The target was an oxidoreductase from Pseudomonadota.

Target sequence: MAELIRGTEVVADDWTWVRLPETNEPVRKSAGKVVLFKLTGEKAASEDVIAACDVPTGKVLLPLSVWLRHRDELAGRADDGEIGVWLDSHEEPAELAESLGWNLNRLPLIGVNFPKFIDGRGYSIAFILRTRYGYRNELRALGDVLRDQMFFFHRCGFDAYLLRADQKADRCIGALKDFTTPYQTSTDGQPPVFRRRSALGDRT

Starting minibinder sequence: HLSREELLREMERLMEILEENFPDSKLGKFMLSVLYYFYEEVEEVPPEDFSPDGLYPSFLPYEVIMLFLEMVEQFIRNNQ

All structures and changes in binding described here were computed rather than measured.

In the first trial, introducing L67F was predicted to lower binding relative to the starting design, which remained the template, the best design so far. Binder Leu67, on helix 4, had packed against target Phe127 and Phe152, whereas phenylalanine reached only Phe127. The binder shifted and its Val64 also lost Phe152, suggesting that the ring fitted poorly on this aromatic patch.

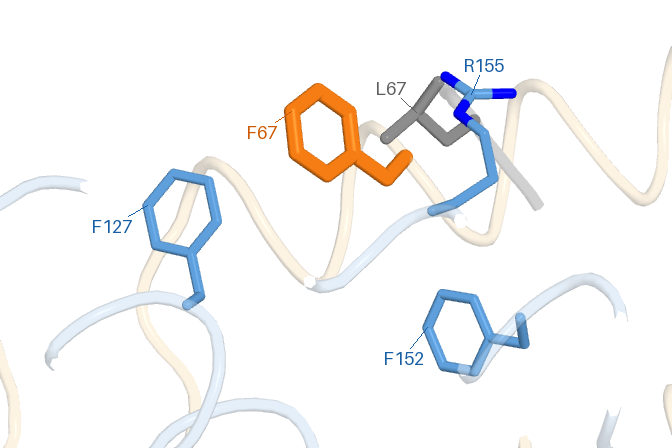
L67F near target Phe127, Phe152 and Arg155, with the old side chain in gray, the new one in orange and target residues in blue. These views use one predicted model apiece and draw its polar contacts as dashes; the text follows the consensus of the predictions, so the two can differ.

The R13Y+L69W variant performed worse than the template in the prediction. Neither binder position had made steady contact before. Tyr13, on helix 1, now lay against target Arg203, and Trp69, on helix 4, against target Phe194 and Arg197. The added contacts did not explain the decline, and neither substitution was kept.

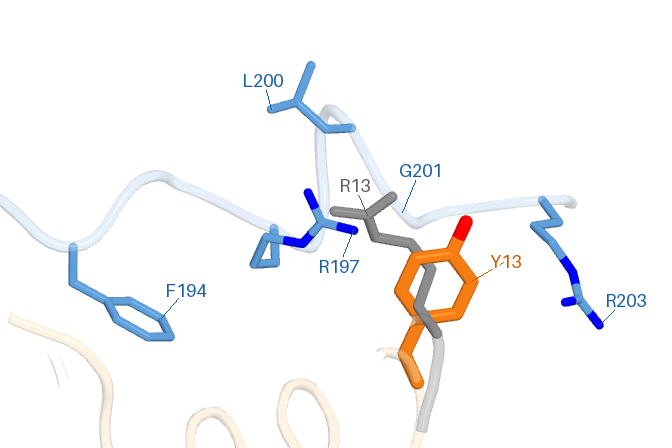
R13Y with target Phe194, Arg197 and Arg203.

Modelled binding of the V64Q variant was severely impaired. Binder Val64, on helix 4, had rested against target Phe127 and Phe152, and with glutamine the complex could not be placed reliably. A longer, polar side chain was probably ill suited to these nonpolar rings.

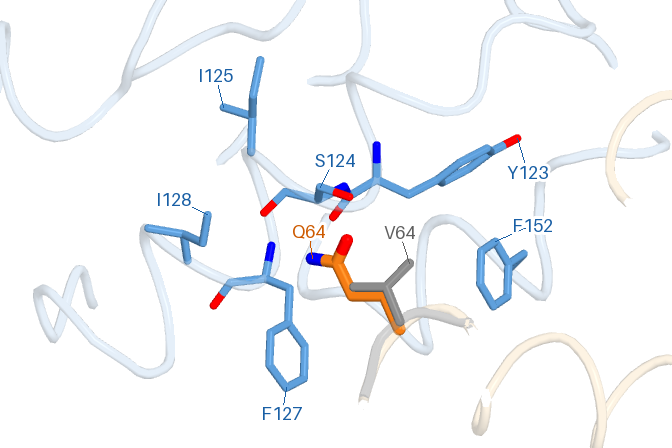
V64Q laid onto the earlier design's pose, with target Tyr123, Phe127 and Phe152.

For F30L+E63I, predicted binding worsened sharply. On binder helix 2, Leu30 kept the phenylalanine's contacts with target Phe117, Asp148 and Gln149, while on helix 4, Ile63 met target Phe127 as the glutamate had. The pose moved, however, and binder Val64 lost target Phe152. The decline could not be assigned to either substitution.

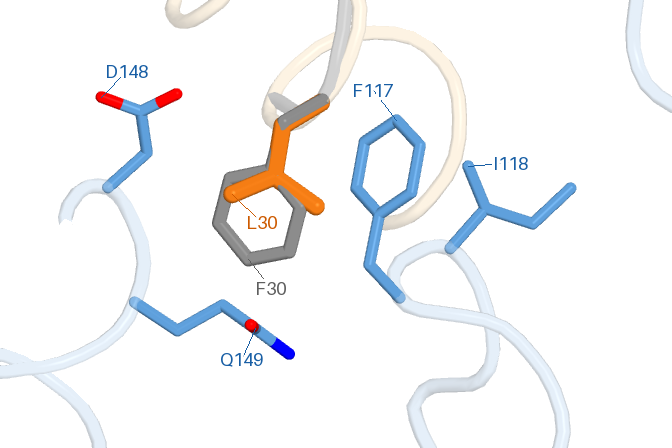
F30L with target Phe117, Asp148 and Gln149, the old binder laid onto the new pose.

With F30I+F38L, computed affinity fell far below that of the template. Binder Ile30 retained target Phe117 but exchanged Asp148 and Gln149 for Phe152. Further along helix 2, Phe38 had grazed target Gly120, and leucine made no steady contact. Binder Leu27 and Val64 also lost their hold on target Asp148 and Phe152, respectively. Removing either ring, or both, may have unsettled the helix.

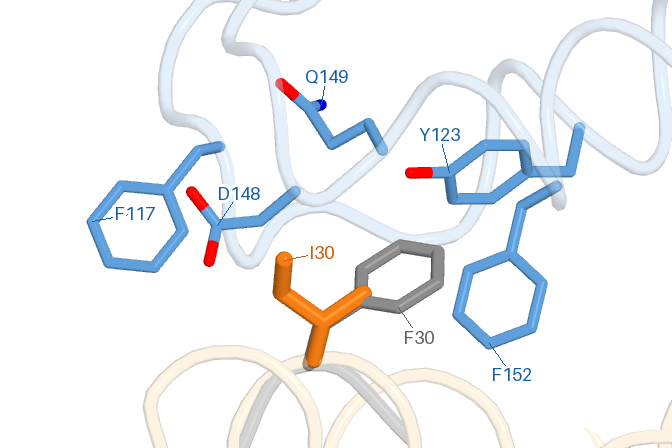
F30I with target Phe117, Asp148, Gln149 and Phe152, the old binder laid onto the new pose.

Per the model, Y37F+P57K enhanced recognition of the target, and this variant became the template. Binder Phe37, on helix 2, packed on target Gly120 and Arg121 just as tyrosine had, and position 57, on helix 3, made no steady contact before or after. In the shifted pose, binder Tyr56 gained packing against target Phe127 and Ile128 and a hydrogen bond to Thr131, while binder Leu67 left Phe127. Replacing the rigid proline may have let helix 3 settle differently, but the two substitutions were not separated.

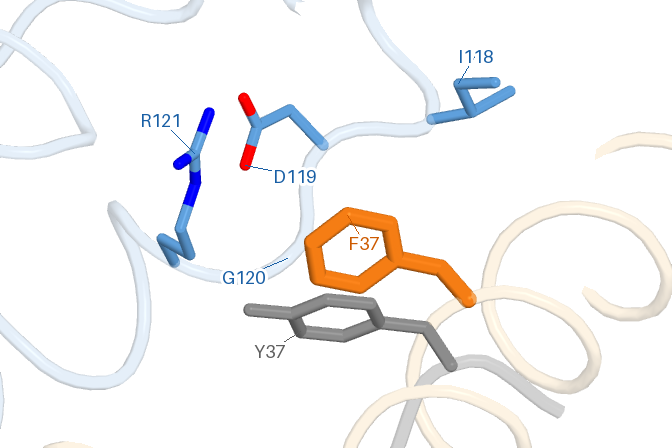
Y37F with target Ile118, Asp119, Gly120 and Arg121.

Introducing F30H lowered predicted binding relative to the new template. Histidine touched the same target residues as binder Phe30, namely Phe117, Asp148 and Gln149, although the pose shifted. Its smaller, more polar ring probably made a poorer partner for Phe117.

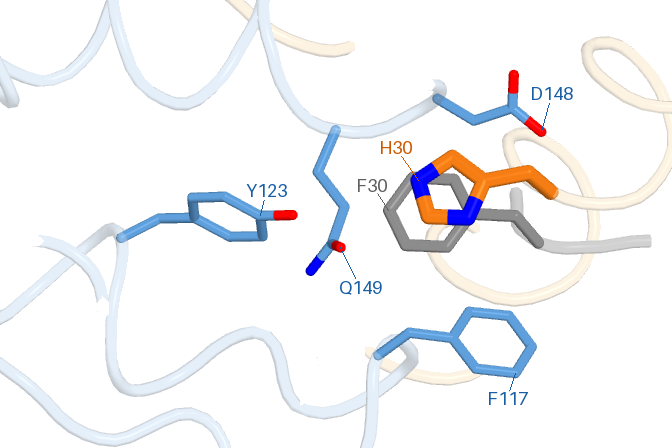
F30H with target Phe117, Asp148 and Gln149.

Against the target, F37L+F38R was predicted to perform worse than the template. Binder Leu37 gave up the ring's contacts with target Gly120 and Arg121 and touched Ile118 instead. Binder Arg38 kept the packing on Gly120 and added hydrogen bonds to its backbone and to target Ser124, while binder Val64 lost target Phe152. The polar gains apparently did not offset the lost packing, though neither substitution was tested alone.

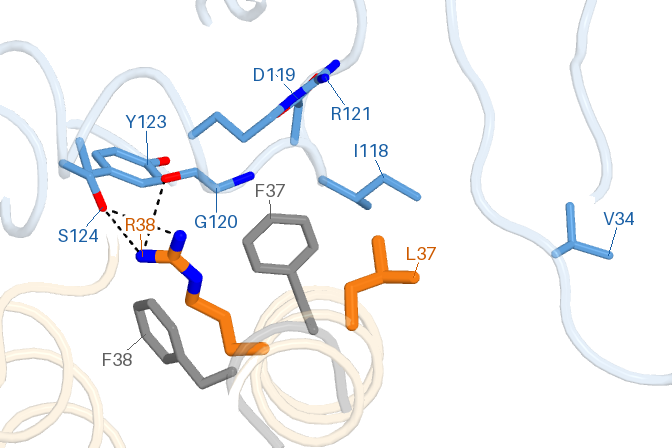
F37L+F38R with target Ile118, Gly120, Arg121 and Ser124.

Predicted binding was impaired in the K26W variant. In this template, binder Lys26, on helix 2, only brushed target Asp148, whereas tryptophan both packed on it and formed a hydrogen bond. The extra contact did not account for the outcome, although the bulky ring may have forced the accompanying shift in pose.

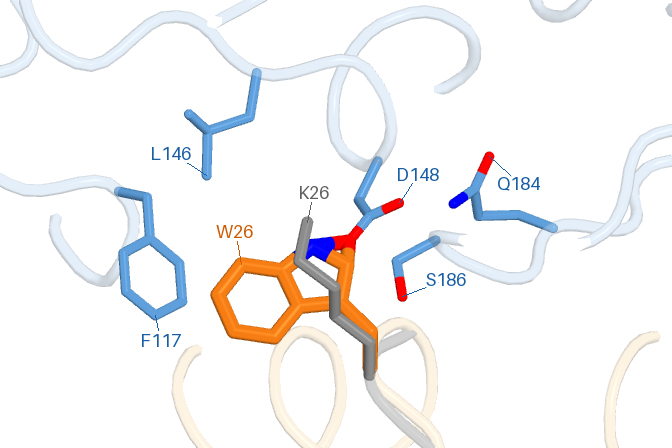
K26W with target Phe117, Leu146 and Asp148, the old binder laid onto the new pose.

In the F30N trial, computed binding worsened greatly. Asparagine still touched target Phe117 and formed a hydrogen bond to Asp148, but lost the phenylalanine's packing on Asp148 and Gln149. Binder Val34 also came away from target Ile118. Together with the milder loss for histidine, this suggested that position 30 needed a broad, hydrophobic ring.

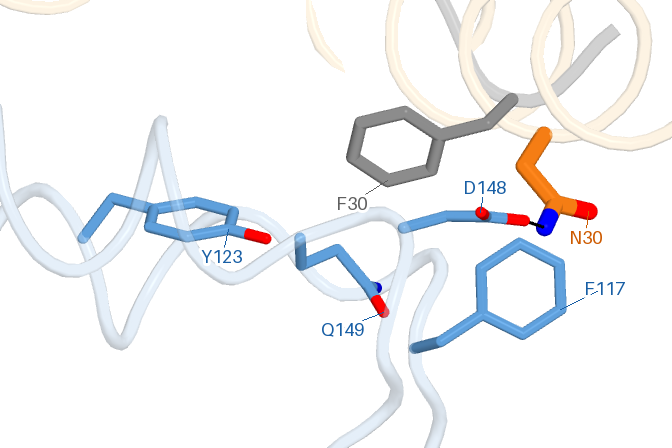
F30N with target Phe117, Asp148 and Gln149.

Y56I retained about the template's predicted affinity and was not carried forward. Binder Tyr56 had packed on target Phe127, Ile128 and Arg132 and hydrogen-bonded to Thr131, while isoleucine made no steady contact. Binder Phe59 also lost target Pro93 and Ile128. The contacts did not explain this tolerance, which cast doubt on Tyr56 as the source of the earlier gain.

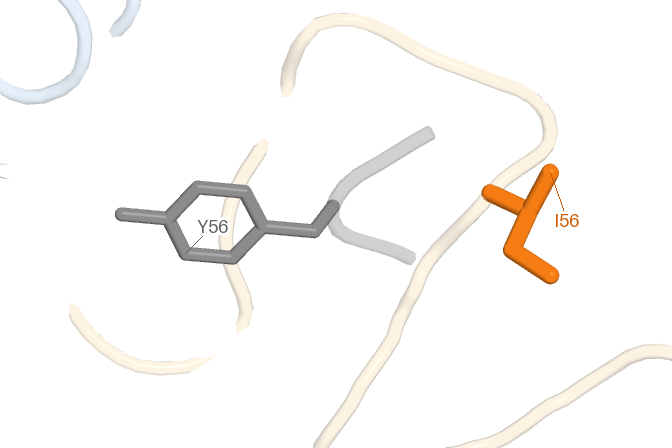
Y56I, with the old binder laid onto the new pose and no target residue close enough to be drawn.

According to the model, L67V strongly impaired recognition of the target. Binder Leu67 had packed on target Phe152, but the shorter valine met Arg155 instead. As the binder moved, its Leu27, Val34 and Tyr56 lost target Asp148, Ile118 and Phe127, respectively. Since both valine and phenylalanine had lost Phe152, leucine's length and shape appeared to suit this position best among those tried.

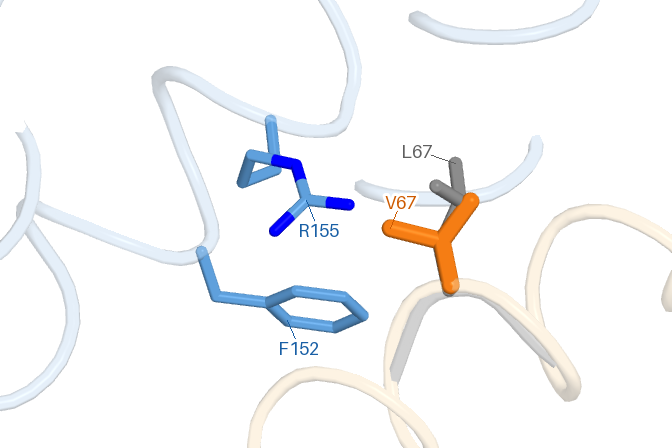
L67V with target Phe152 and Arg155, the old binder laid onto the new pose.

Introducing V64N was predicted to lower binding by a large margin. In this template, binder Val64 sat among target Tyr123, Phe127 and Phe152. Asparagine kept only Phe127 and hydrogen-bonded to target Ser124, while binder Val34 and Phe38 lost target Ile118 and Gly120. As with glutamine, a polar amide seemed a poor replacement for nonpolar packing in this aromatic cluster.

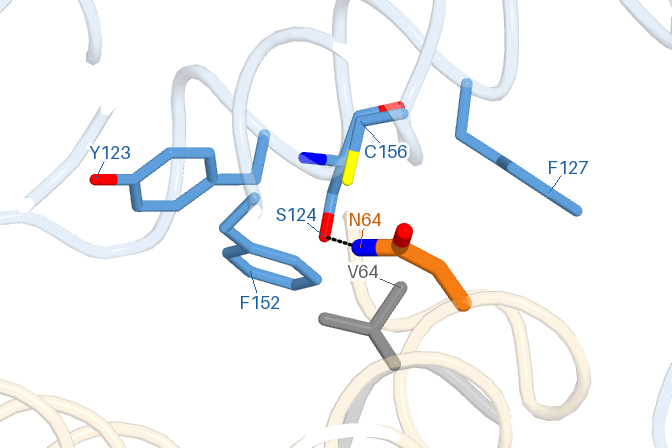
V64N with target Tyr123, Ser124, Phe127 and Phe152.

The V34W variant performed far worse than the template in the calculation. Binder Val34, on helix 2, had touched only target Ile118. Tryptophan also reached Tyr123, Gln149 and Phe152 and hydrogen-bonded to the backbone of target Phe117. However, binder Val64 and Leu67 both lost Phe152, and Phe38 lost target Gly120. The large ring probably gained its contacts by displacing better-fitting neighbors.

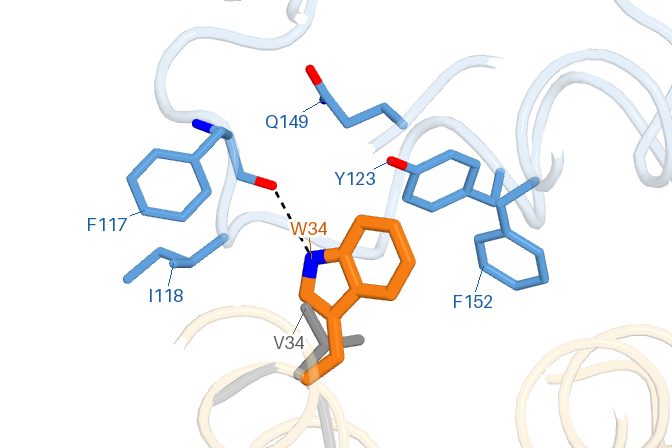
V34W with target Phe117, Ile118, Tyr123, Gln149 and Phe152, the old binder laid onto the new pose.

Modelled binding was improved in the K26S variant, which became the template. Binder Ser26 formed a hydrogen bond to target Asp148, which the lysine had scarcely reached, and binder Tyr56 lost target Phe127 as the pose adjusted. Tryptophan had also hydrogen-bonded to Asp148 yet fared worse, so serine's small size may have mattered more than the bond.

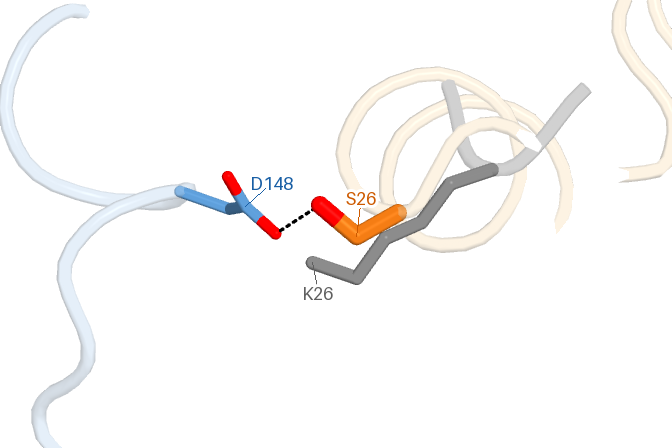
K26S with target Asp148.

With E40W, predicted binding held at about the same level, and the template was unchanged. Binder Glu40, on helix 2, had made only glancing contact with target Lys33, and tryptophan packed on target Leu36 instead. This position appeared to be peripheral, with little to gain from added hydrophobic surface.

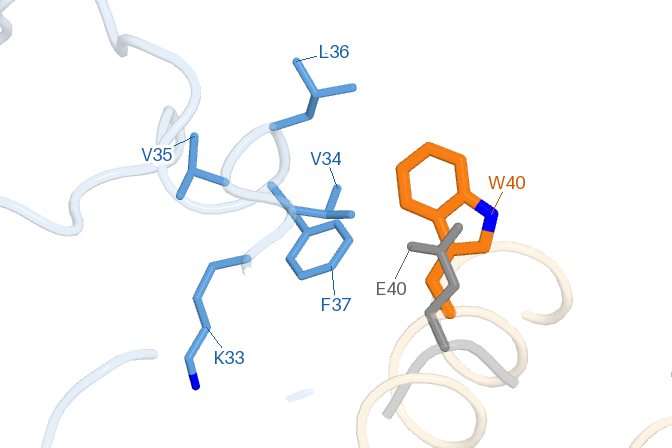
E40W with target Lys33, Val34, Val35, Leu36 and Phe37.

Computed affinity was roughly retained with S26A+Y36I, and the pair was not adopted. Binder Ala26 lacked the hydrogen bond and only skimmed target Asp148, while position 36, on helix 2, had no steady contact as either tyrosine or isoleucine. Unless the substitutions offset each other, this supported small size as the useful property at position 26.

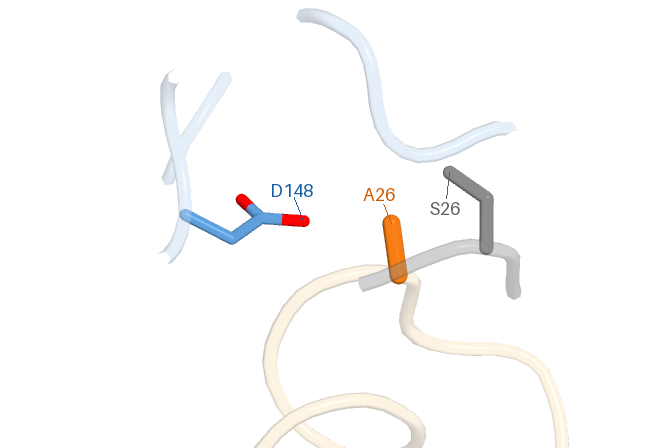
S26A with target Asp148.

Per the model, E40K+F59Q enhanced recognition of the target, and the variant became the template. Binder Lys40 made no steady contact, giving up the glutamate's faint one with target Lys33. In the binder loop before helix 4, Gln59 kept the phenylalanine's packing on target Glu92 and Ile128 and its backbone hydrogen bond to Ser124, but lost Pro93. Binder Val64 gained contact with target Tyr123 in the adjusted pose. A polar side chain may have suited the acidic Glu92 better, although the gain could not be credited to either substitution alone.

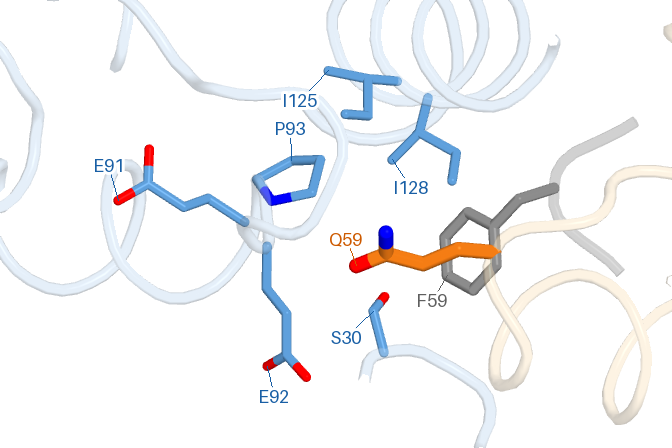
F59Q with target Glu91, Glu92, Pro93 and Ile128.

The best design overall carried K26S+Y37F+E40K+P57K+F59Q. It was predicted to bind far better than the starting design, and its interface was modelled with confidence.

Final sequence: HLSREELLREMERLMEILEENFPDSSLGKFMLSVLYFFYKEVEEVPPEDFSPDGLYKSQLPYEVIMLFLEMVEQFIRNNQ

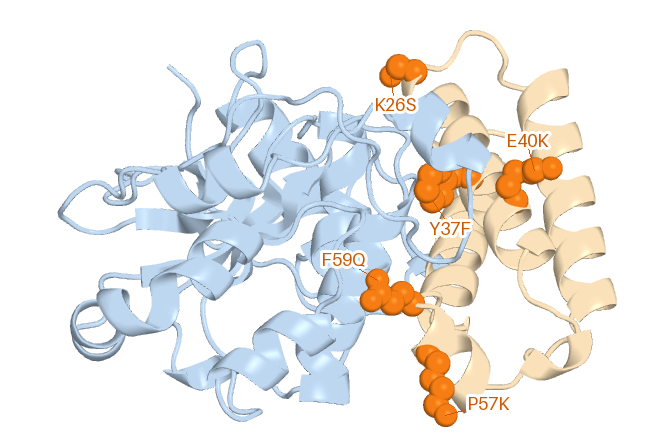
The final complex, with the target in pale blue, the binder in pale orange and the side chains that differ from the start as orange spheres.

Overall, the predictions favored closely fitted hydrophobic side chains on binder helices 2 and 4. Helix 2 needed a broad nonpolar ring, Phe30, against target Phe117, Asp148 and Gln149, and a compact Val34 against target Ile118. Binder Phe37 and Phe38 covered the target around Gly120, although their roles were not isolated. Helix 4 needed a small nonpolar Val64 among target Tyr123, Phe127 and Phe152, and the medium-sized Leu67 on Phe152. Binder Phe68 and Met71 also packed on Phe152, and Glu70 formed a salt bridge with target Arg155, but these were never varied.

At the edges, the predictions favored a small residue at binder position 26, beside target Asp148, and accommodated glutamine at 59, while positions 40 and 56 tolerated change. They disfavored polar residues at 30 and 64, bulky ones at 26 and 34, and either phenylalanine or valine at 67. New hydrogen bonds and extra contacts did not pay off when they came at the cost of existing packing, particularly on target Ile118 and Phe152.